# Side-chain swaps in a nanobody against an actinomycete helix-turn-helix protein

Target, a helix-turn-helix protein from Actinomycetes: MSQRPSPRGGTEAHPRDRPEYLVTEELAARFRTADSTIRYWRMIGYGPRGVKVGRRVLYSLAEVEKFEAELAASSETA

Starting nanobody (VHH): QVQLVESGGGLVQAEGSLRLSCLVSGDGAILPGAGWYRQAPGKQREFVARINYYGEIAYADSVRGRFTISKDNSKKTLYLQMGSLQPEDTAVYYCRLEFFSSYWGQGTQVTVSS

This is the structural model for those sequences.
């Protein structure tokens, strides 16, 4: 689905000024991987830390960005 | 691929201490999860300790309070600090990466004399 244009960027399926939460399928899309990969990460204790809210696991943008920073740092150890 | 190099084993007197290290080398090495196992002569290999990506730790009951697992992601190294060692801790200790396929080191011998 094409992204709606925004005059400021950082627009909106989610709140603009505050930490947002991703659900499993949004996290999978962000990493260009399958939902099952994200569920496997949860099973083994890997990836961004999620918070269980009812039947859903939510991933704050802060935790996702922390994980991305750690991946970037480790890719430079070669 | 991925290689595991264990070190720090040896002979130690009862009540002594050793620190084992396991260096993980190869491509893409964040430690997604890792652990220590041991095998005494004539026994099955048994779980000792593991640590996941978040740093959450589990120990076998027989070593809780005496052994400490840790990791250093920047050095790609897993550690096992073993204190209050007893003769029954005598075994070959193996490190292992924990995910869909398991990688094992060659093992390092720990011998605890009374």
């Amino acid at each position: 689905m094409s992204q709606r244009p925004s005059p400021r960027g950082g627009t909106e399926a989610h709140p603009r000024d505050r930490p947002e939460y991703l659900v499993t399928e949004e996290l999978a899309a962000r990493f260009r991987t399958a939902d099952s990969t994200i569920r496997y990460w949860r099973m083994i204790g890997y990836g961004p830390r999620g918070v269980k809210v009812g039947r859903r696991v939510l991933y704050s943008l802060a935790e996702v960005e922390k994980f991305e920073a750690e991946l970037a740092a480790s890719s430079e150890t070669a | 691929q991925v290689q595991l190099v264990e070190s720090g084993g040896g002979l130690v007197q009862a009540e002594g201490s050793l620190r084992l290290s396991c260096l993980v080398s190869g491509d893409g090495a964040i430690l997604p999860g890792a652990g220590w196992y041991r095998q005494a002569p004539g026994k099955q290999r048994e779980f000792v300790a593991r640590i996941n990506y978040y740093g959450e730790i589990a120990y076998a009951d027989s070593v809780r309070g005496r052994f400490t697992i840790s990791k250093d992601n920047s050095k790609k190294t897993l550690y096992l600090q073993m204190g209050s060692l007893q003769p029954e801790d005598t075994a070959v200790y193996y490190c292992r990466l924990e995910f869909f396929s398991s990688y094992w080191g060659q093992g390092t011998q720990v011998t605890v004399s009374s």

The site centers on a target loop, Gly45 to Arg49, flanked by helical residues that include Tyr40, Trp41 and Ile44 before it and Phe67, Glu70, Leu71 and Ser74 further along. Residues are numbered sequentially along each chain, not by an antibody scheme. All structures and binding effects described here come from computation, not measurement.

Each round alters the working design, the best nanobody so far, and is judged against it. Swaps are always in the nanobody.

## Round 1: Tyr53→Val

Tyr53, in CDR2, shares a backbone hydrogen bond with target Gly45, packs against target Tyr46, Gly47 and Phe67, and hydrogen-bonds to target Glu70. For binding, Tyr53→Val is predicted to be severely detrimental, and it is discarded. The variant has no reliable pose. Valine probably falls short of Phe67, and it has no hydroxyl to offer Glu70.

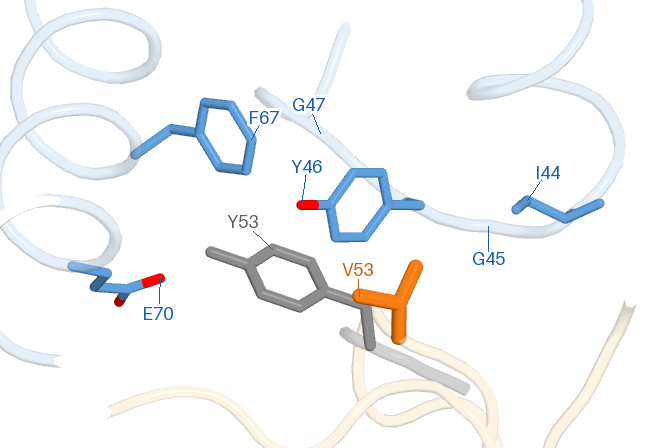
Tyr53→Val overlaid on the earlier pose near target Ile44 to Gly47, Phe67 and Glu70, with the old side chain gray, the new one orange and the target blue. Throughout, dashed lines are the polar contacts of just the one model drawn; the discussion ignores those that don't recur across predictions.

## Round 2: Tyr53→Val and Tyr54→Trp

The same valine is paired with a swap at Tyr54, which lies along target Gly45 to Arg49 and hydrogen-bonds to the backbone of Tyr46, Gly47 and Pro48 there. The pair is predicted to leave a far poorer binder and is dropped. Again no trustworthy pose emerges. Since Val53 alone is so damaging, the round shows only that tryptophan does not rescue it.

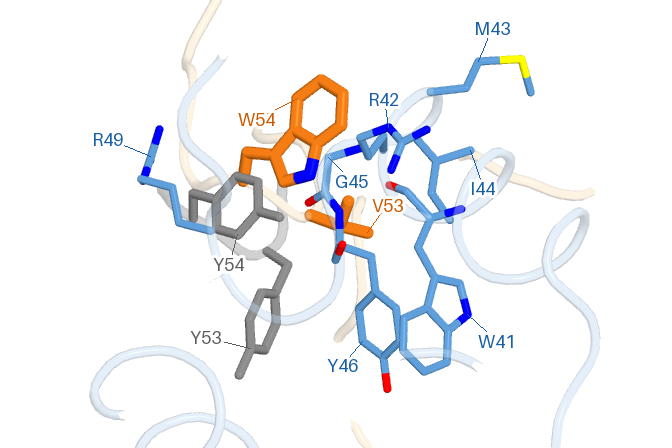
Tyr53→Val and Tyr54→Trp overlaid on the earlier pose, beside target Trp41 to Tyr46 and Arg49.

## Round 3: Asn52→Gln

Asn52, also in CDR2, rests against target Gly45. The Gln52 variant is a weaker predicted binder and is not kept. Its placement on the target is uncertain. Glutamine retains the amide but adds a methylene, which may be too much length so close to the target backbone.

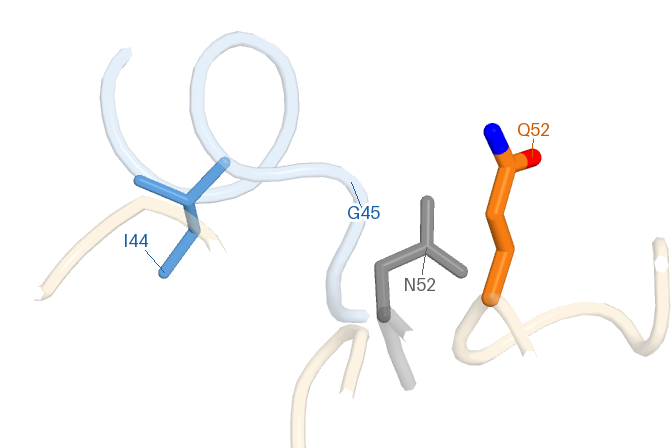
Asn52→Gln beside target Ile44 and Gly45.

## Round 4: Phe100→Arg

Phe100, in CDR3, packs against target Tyr40 and hydrogen-bonds to it through its own backbone. The swap is computed to benefit binding, and Arg100 enters the working design. The arginine only grazes Tyr40, so the contacts do not explain the gain. A flexible, charged side chain may simply suit this position better than a hydrophobic ring.

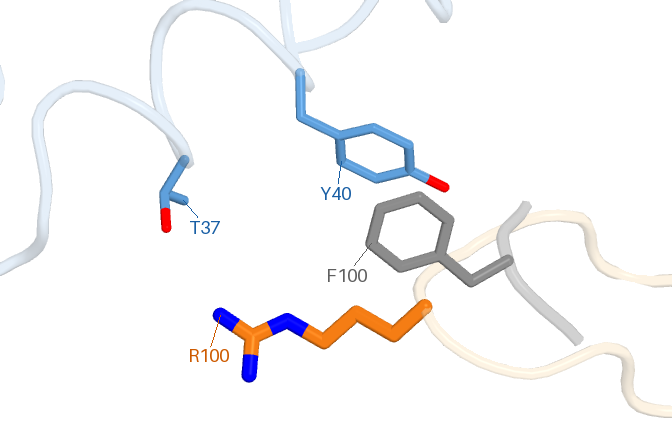
Phe100→Arg with target Thr37 and Tyr40.

## Round 5: Gly33→Leu

Gly33, in CDR1, makes no lasting contact with the target. Leucine here is predicted to make a better binder and is carried forward. It packs against target Ile44, while nanobody Glu98 and the backbone of Arg100 gain hydrogen bonds to target Tyr40. The added hydrophobic bulk may both cover Ile44 and help seat CDR3.

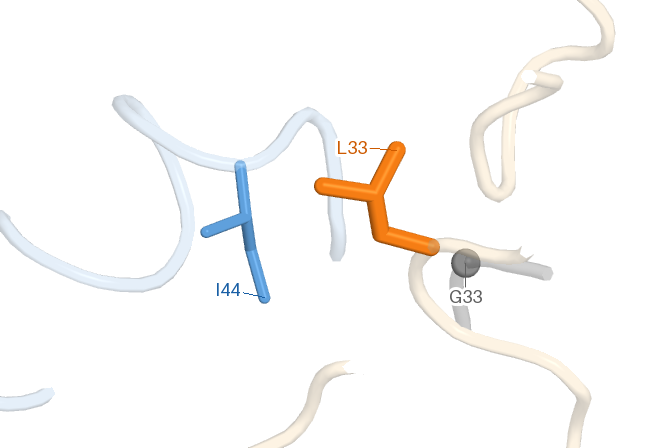
Gly33→Leu beside target Ile44.

## Round 6: Tyr54→Gly

Tyr54 lines the target loop from Gly45 to Arg49 and hydrogen-bonds to its backbone. The glycine variant is modelled as a much weaker binder and is discarded. No dependable pose is found. Removing the side chain takes away both ring and hydroxyl, probably leaving the loop without a main partner, and it may also loosen CDR2.

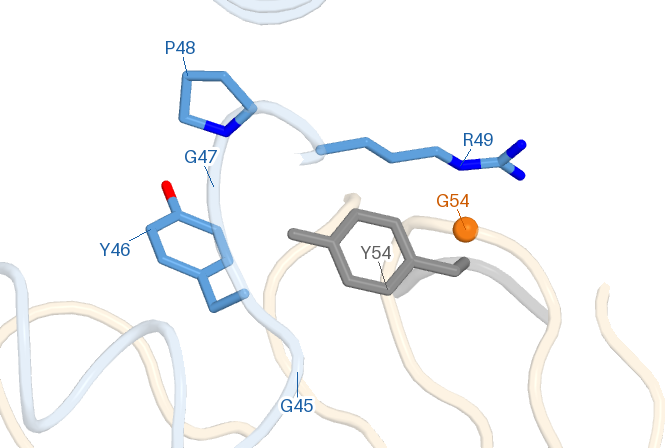
Tyr54→Gly with target Gly45 to Arg49.

## Round 7: Ala34→Met and Ser101→Arg

Neither Ala34 in CDR1 nor Ser101 in CDR3 touches the target consistently. Together the swaps are predicted to be beneficial, and both join the working design. The new side chains also stay off the target, but nanobody Ile30 gains packing against target Tyr46, and nanobody Tyr53 regains it against target Gly47. The effect is presumably indirect, through loop positioning, and cannot be assigned to either swap.

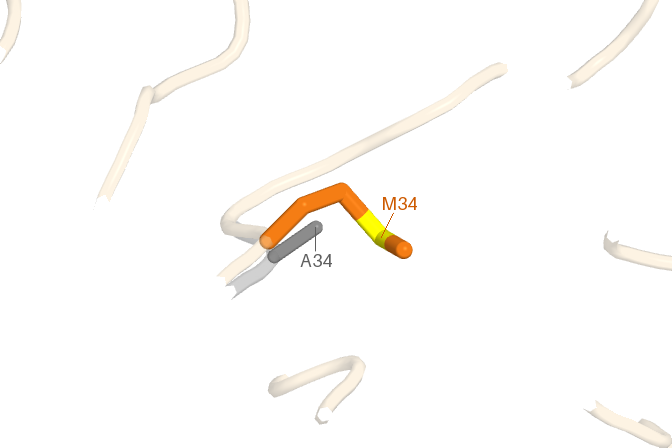
Ala34→Met, with no target residue near enough to draw.

## Round 8: Gly55→Asp and Ile57→Thr

Gly55 and Ile57 lie in CDR2, without steady target contacts. The pair leaves predicted binding essentially unchanged and is not adopted. Neither polar replacement engages the target, which may be why they are tolerated. Nanobody Ile30 picks up packing against target Glu70, to no evident advantage.

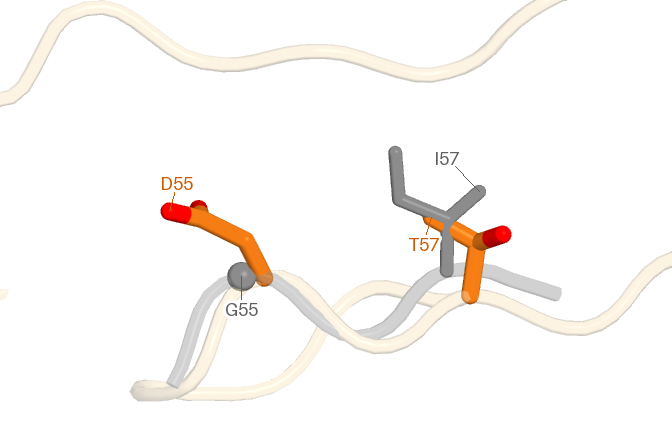
Gly55→Asp and Ile57→Thr, with no target residue within drawing range.

## Round 9: Gly55→Asp and Ala58→Glu

The aspartate is now combined with a swap at Ala58, another CDR2 residue clear of the target. This variant is expected to bind about as well as the working design, which stays in place. Nanobody Ile30 again meets target Glu70, but neither new carboxylate finds a target partner, so the extra charge probably faces solvent.

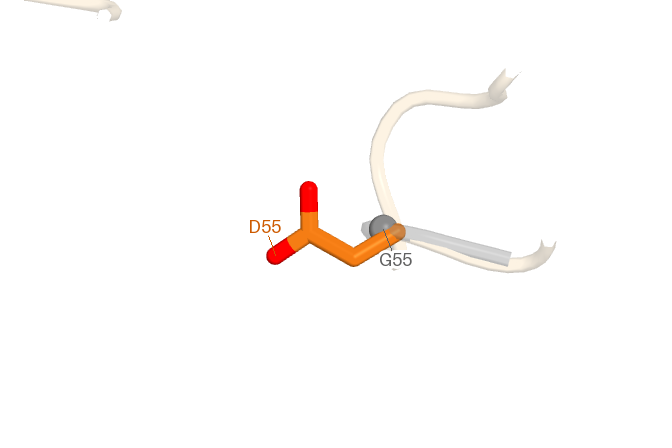
Gly55→Asp, with no target residue close enough to show.

## Round 10: Ser102→Thr

Ser102, in CDR3, has no persistent target contact. The swap is computed to be neutral for binding and is left out. Threonine likewise stays off the target, and nanobody Tyr53 loses its packing against target Gly47 without apparent cost. That particular contact seems to be marginal.

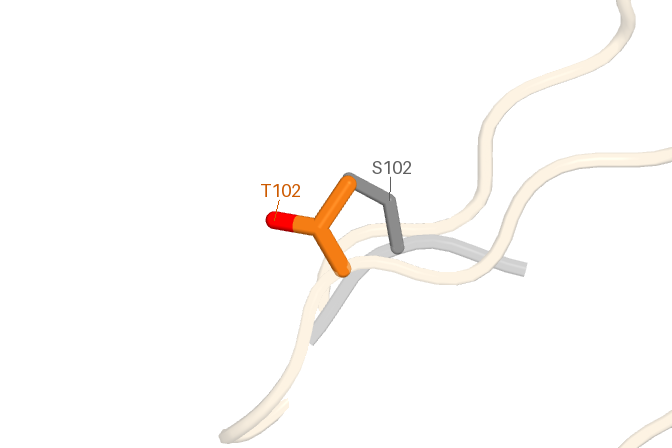
Ser102→Thr, with no target residue in range.

## Round 11: Gly26→Asn and Leu33→Val

Both positions are in CDR1: Gly26 is clear of the target, and Leu33 by now only brushes target Ile44. The pair is predicted to leave a poorer binder and is dropped. Asn26 makes no steady contact and Val33 packs against Ile44, yet nanobody Glu98 loses its hydrogen bond to target Tyr40. Touching Ile44 thus appears insufficient. Valine may support CDR3 less well than leucine, though the loss of glycine at 26 could also be responsible.

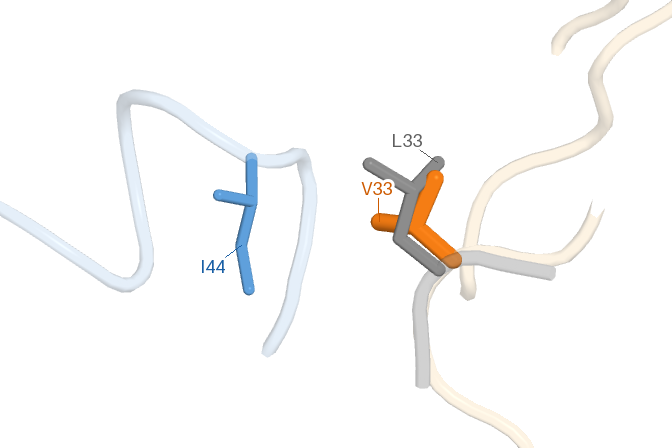
Leu33→Val beside target Ile44.

## Round 12: Ala58→Glu

Ala58, which does not engage the target, is here swapped alone. The variant is an about equally effective binder in the prediction, and alanine stays. Glu58 gains no target contact, and nanobody Ile30 slips off target Tyr46. As in round 9, the position seems to accept an acid without profiting from it.

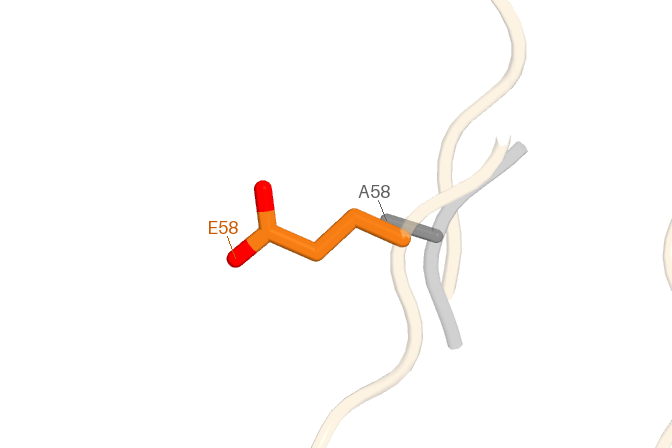
Ala58→Glu, with no target residue near enough to show.

## Round 13: Glu56→Asp

Glu56, in CDR2, forms a salt bridge with target Arg49. Shortening it is predicted to be neutral, and the working design keeps glutamate. Asp56 makes the same salt bridge, probably because the long, flexible arginine can meet a carboxylate at either distance.

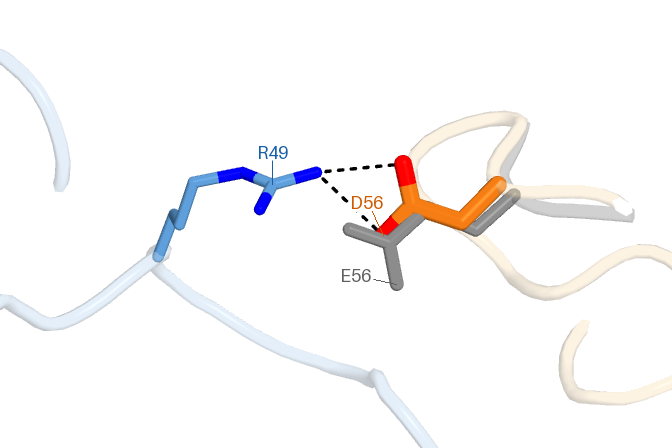
Glu56→Asp with target Arg49.

## Round 14: Tyr54→Pro

Tyr54 supplies packing and hydrogen bonds along target Gly45 to Arg49. Proline is predicted to leave a much poorer binder and is discarded. The variant cannot be placed with confidence. Proline stiffens the backbone whereas glycine frees it, so their similar outcomes suggest that the missing tyrosine side chain is the common cause.

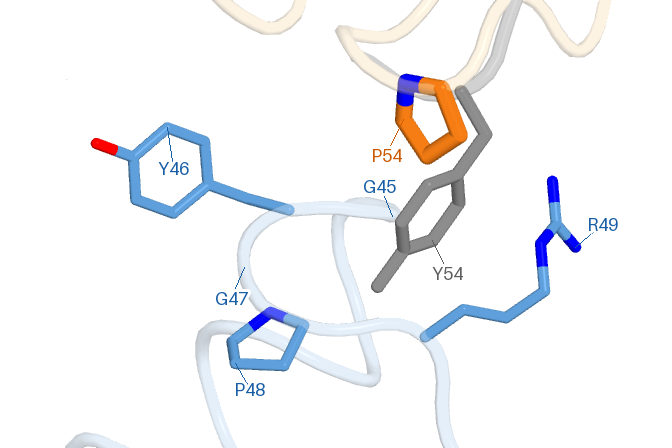
Tyr54→Pro overlaid on the earlier pose, along target Gly45 to Arg49.

## Round 15: Ile30→Thr and Phe99→Tyr

Ile30, in CDR1, packs against target Tyr46, Phe67 and Leu71, and Phe99, in CDR3, against target Ile44 and Tyr46. The double variant is expected to bind about equally well and is not adopted.

Thr30 trades the hydrophobic packing for a hydrogen bond to target Tyr46. Tyr99 keeps the old contacts, extends to target Tyr40 and Trp41, and hydrogen-bonds to Trp41. Meanwhile nanobody Tyr53 loses its contact with target Gly47, and nanobody Glu98 its bond to target Tyr40. Gains and losses may cancel, but neither swap is tested alone.

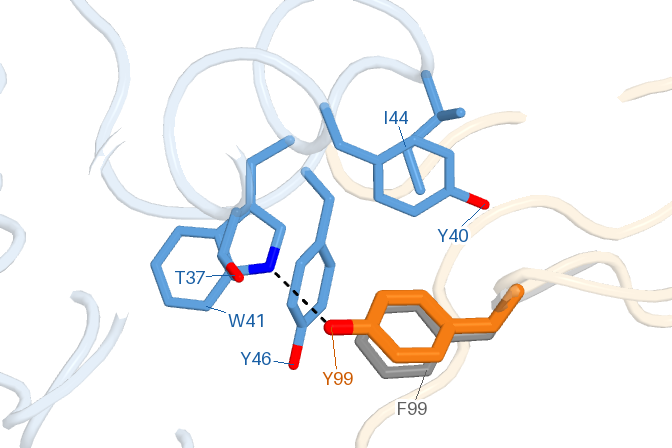
Phe99→Tyr among target Thr37, Tyr40, Trp41, Ile44 and Tyr46.

## Round 16: Asn52→Leu

Asn52 sits against target Gly45. For binding, leucine is computed to be strongly detrimental, and it is not kept. No reliable pose results. Both leucine and glutamine are bulkier than asparagine, which points to a tight space. Leucine also lacks the amide, which may account for its larger penalty.

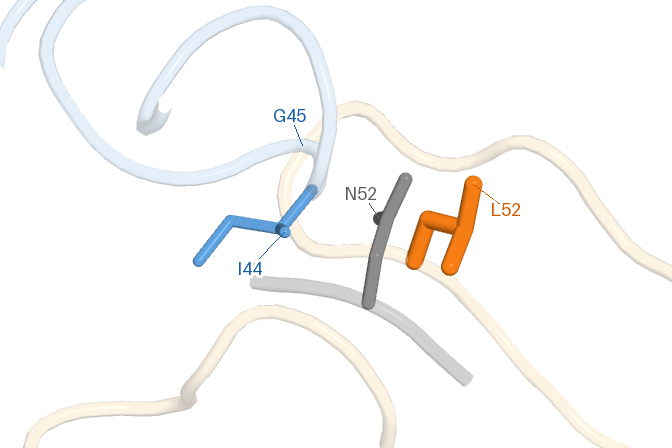
Asn52→Leu beside target Ile44 and Gly45.

## Round 17: Tyr53→Ala and Tyr54→Phe

Tyr53 spans from the target loop to target Phe67 and Glu70, while Tyr54 follows the loop and bonds to its backbone. The pair is predicted to leave a far poorer binder and is dropped. The complex has no convincing pose. Alanine removes the ring at 53, and phenylalanine the hydroxyl at 54. Given round 1, the first loss could suffice, so the value of the Tyr54 hydroxyl remains unresolved.

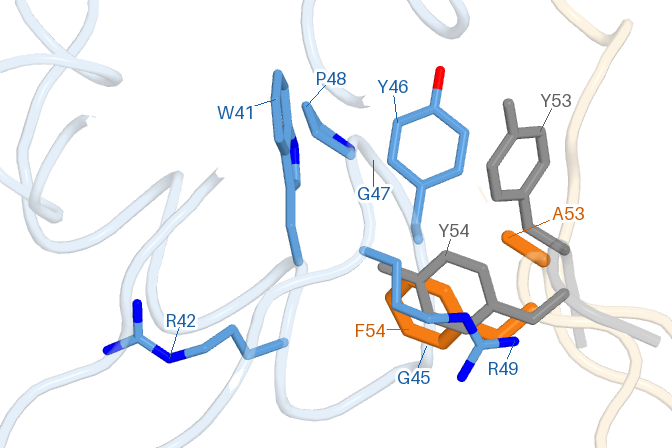
Tyr53→Ala and Tyr54→Phe overlaid on the earlier pose, near target Trp41, Arg42 and Gly45 to Arg49.

## The resulting design

The best design is the one from round 7, carrying Gly33→Leu, Ala34→Met, Phe100→Arg and Ser101→Arg. It is predicted to bind far better than the starting nanobody, and its interface is modelled with confidence.

Its sequence: QVQLVESGGGLVQAEGSLRLSCLVSGDGAILPLMGWYRQAPGKQREFVARINYYGEIAYADSVRGRFTISKDNSKKTLYLQMGSLQPEDTAVYYCRLEFRRSYWGQGTQVTVSS

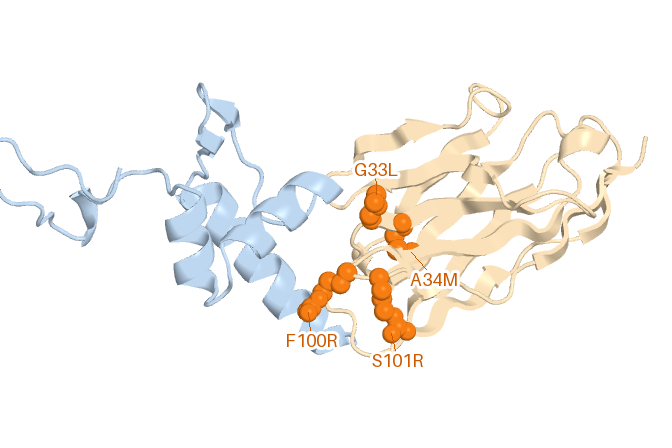
The final complex, with the target pale blue, the nanobody pale orange and the side chains that differ from the start as orange spheres.

## What this target wants from a binder

Above all, the predictions favor a CDR2 fitted to the target's Gly45 to Arg49 loop, whose glycines leave backbone open to rings and hydrogen bonds. That means compact, polar Asn52, Tyr53 reaching across to target Phe67 and Glu70, and Tyr54 lying along the loop. Either acid serves at nanobody position 56, opposite target Arg49.

Around this core, nanobody Ile30, Pro32 and Phe99 give hydrophobic cover to target Tyr46, with Ile30 extending to target Phe67 and Leu71 and Phe99 to target Ile44. Threonine at 30 and tyrosine at 99 are tolerated as a pair. Nanobody Glu98 and the Arg100 backbone hydrogen-bond to target Tyr40, and the Ala29 backbone to target Ser74.

The predicted gains come from the margins of this interface: leucine over glycine at 33, arginine over phenylalanine at 100, and Met34 together with Arg101. The predictions weigh against larger side chains at 52, small ones at 53 or 54, and Asn26 combined with Val33. They show no reward for the polar swaps tried at 55, 57, 58 and 102, which lie away from the target.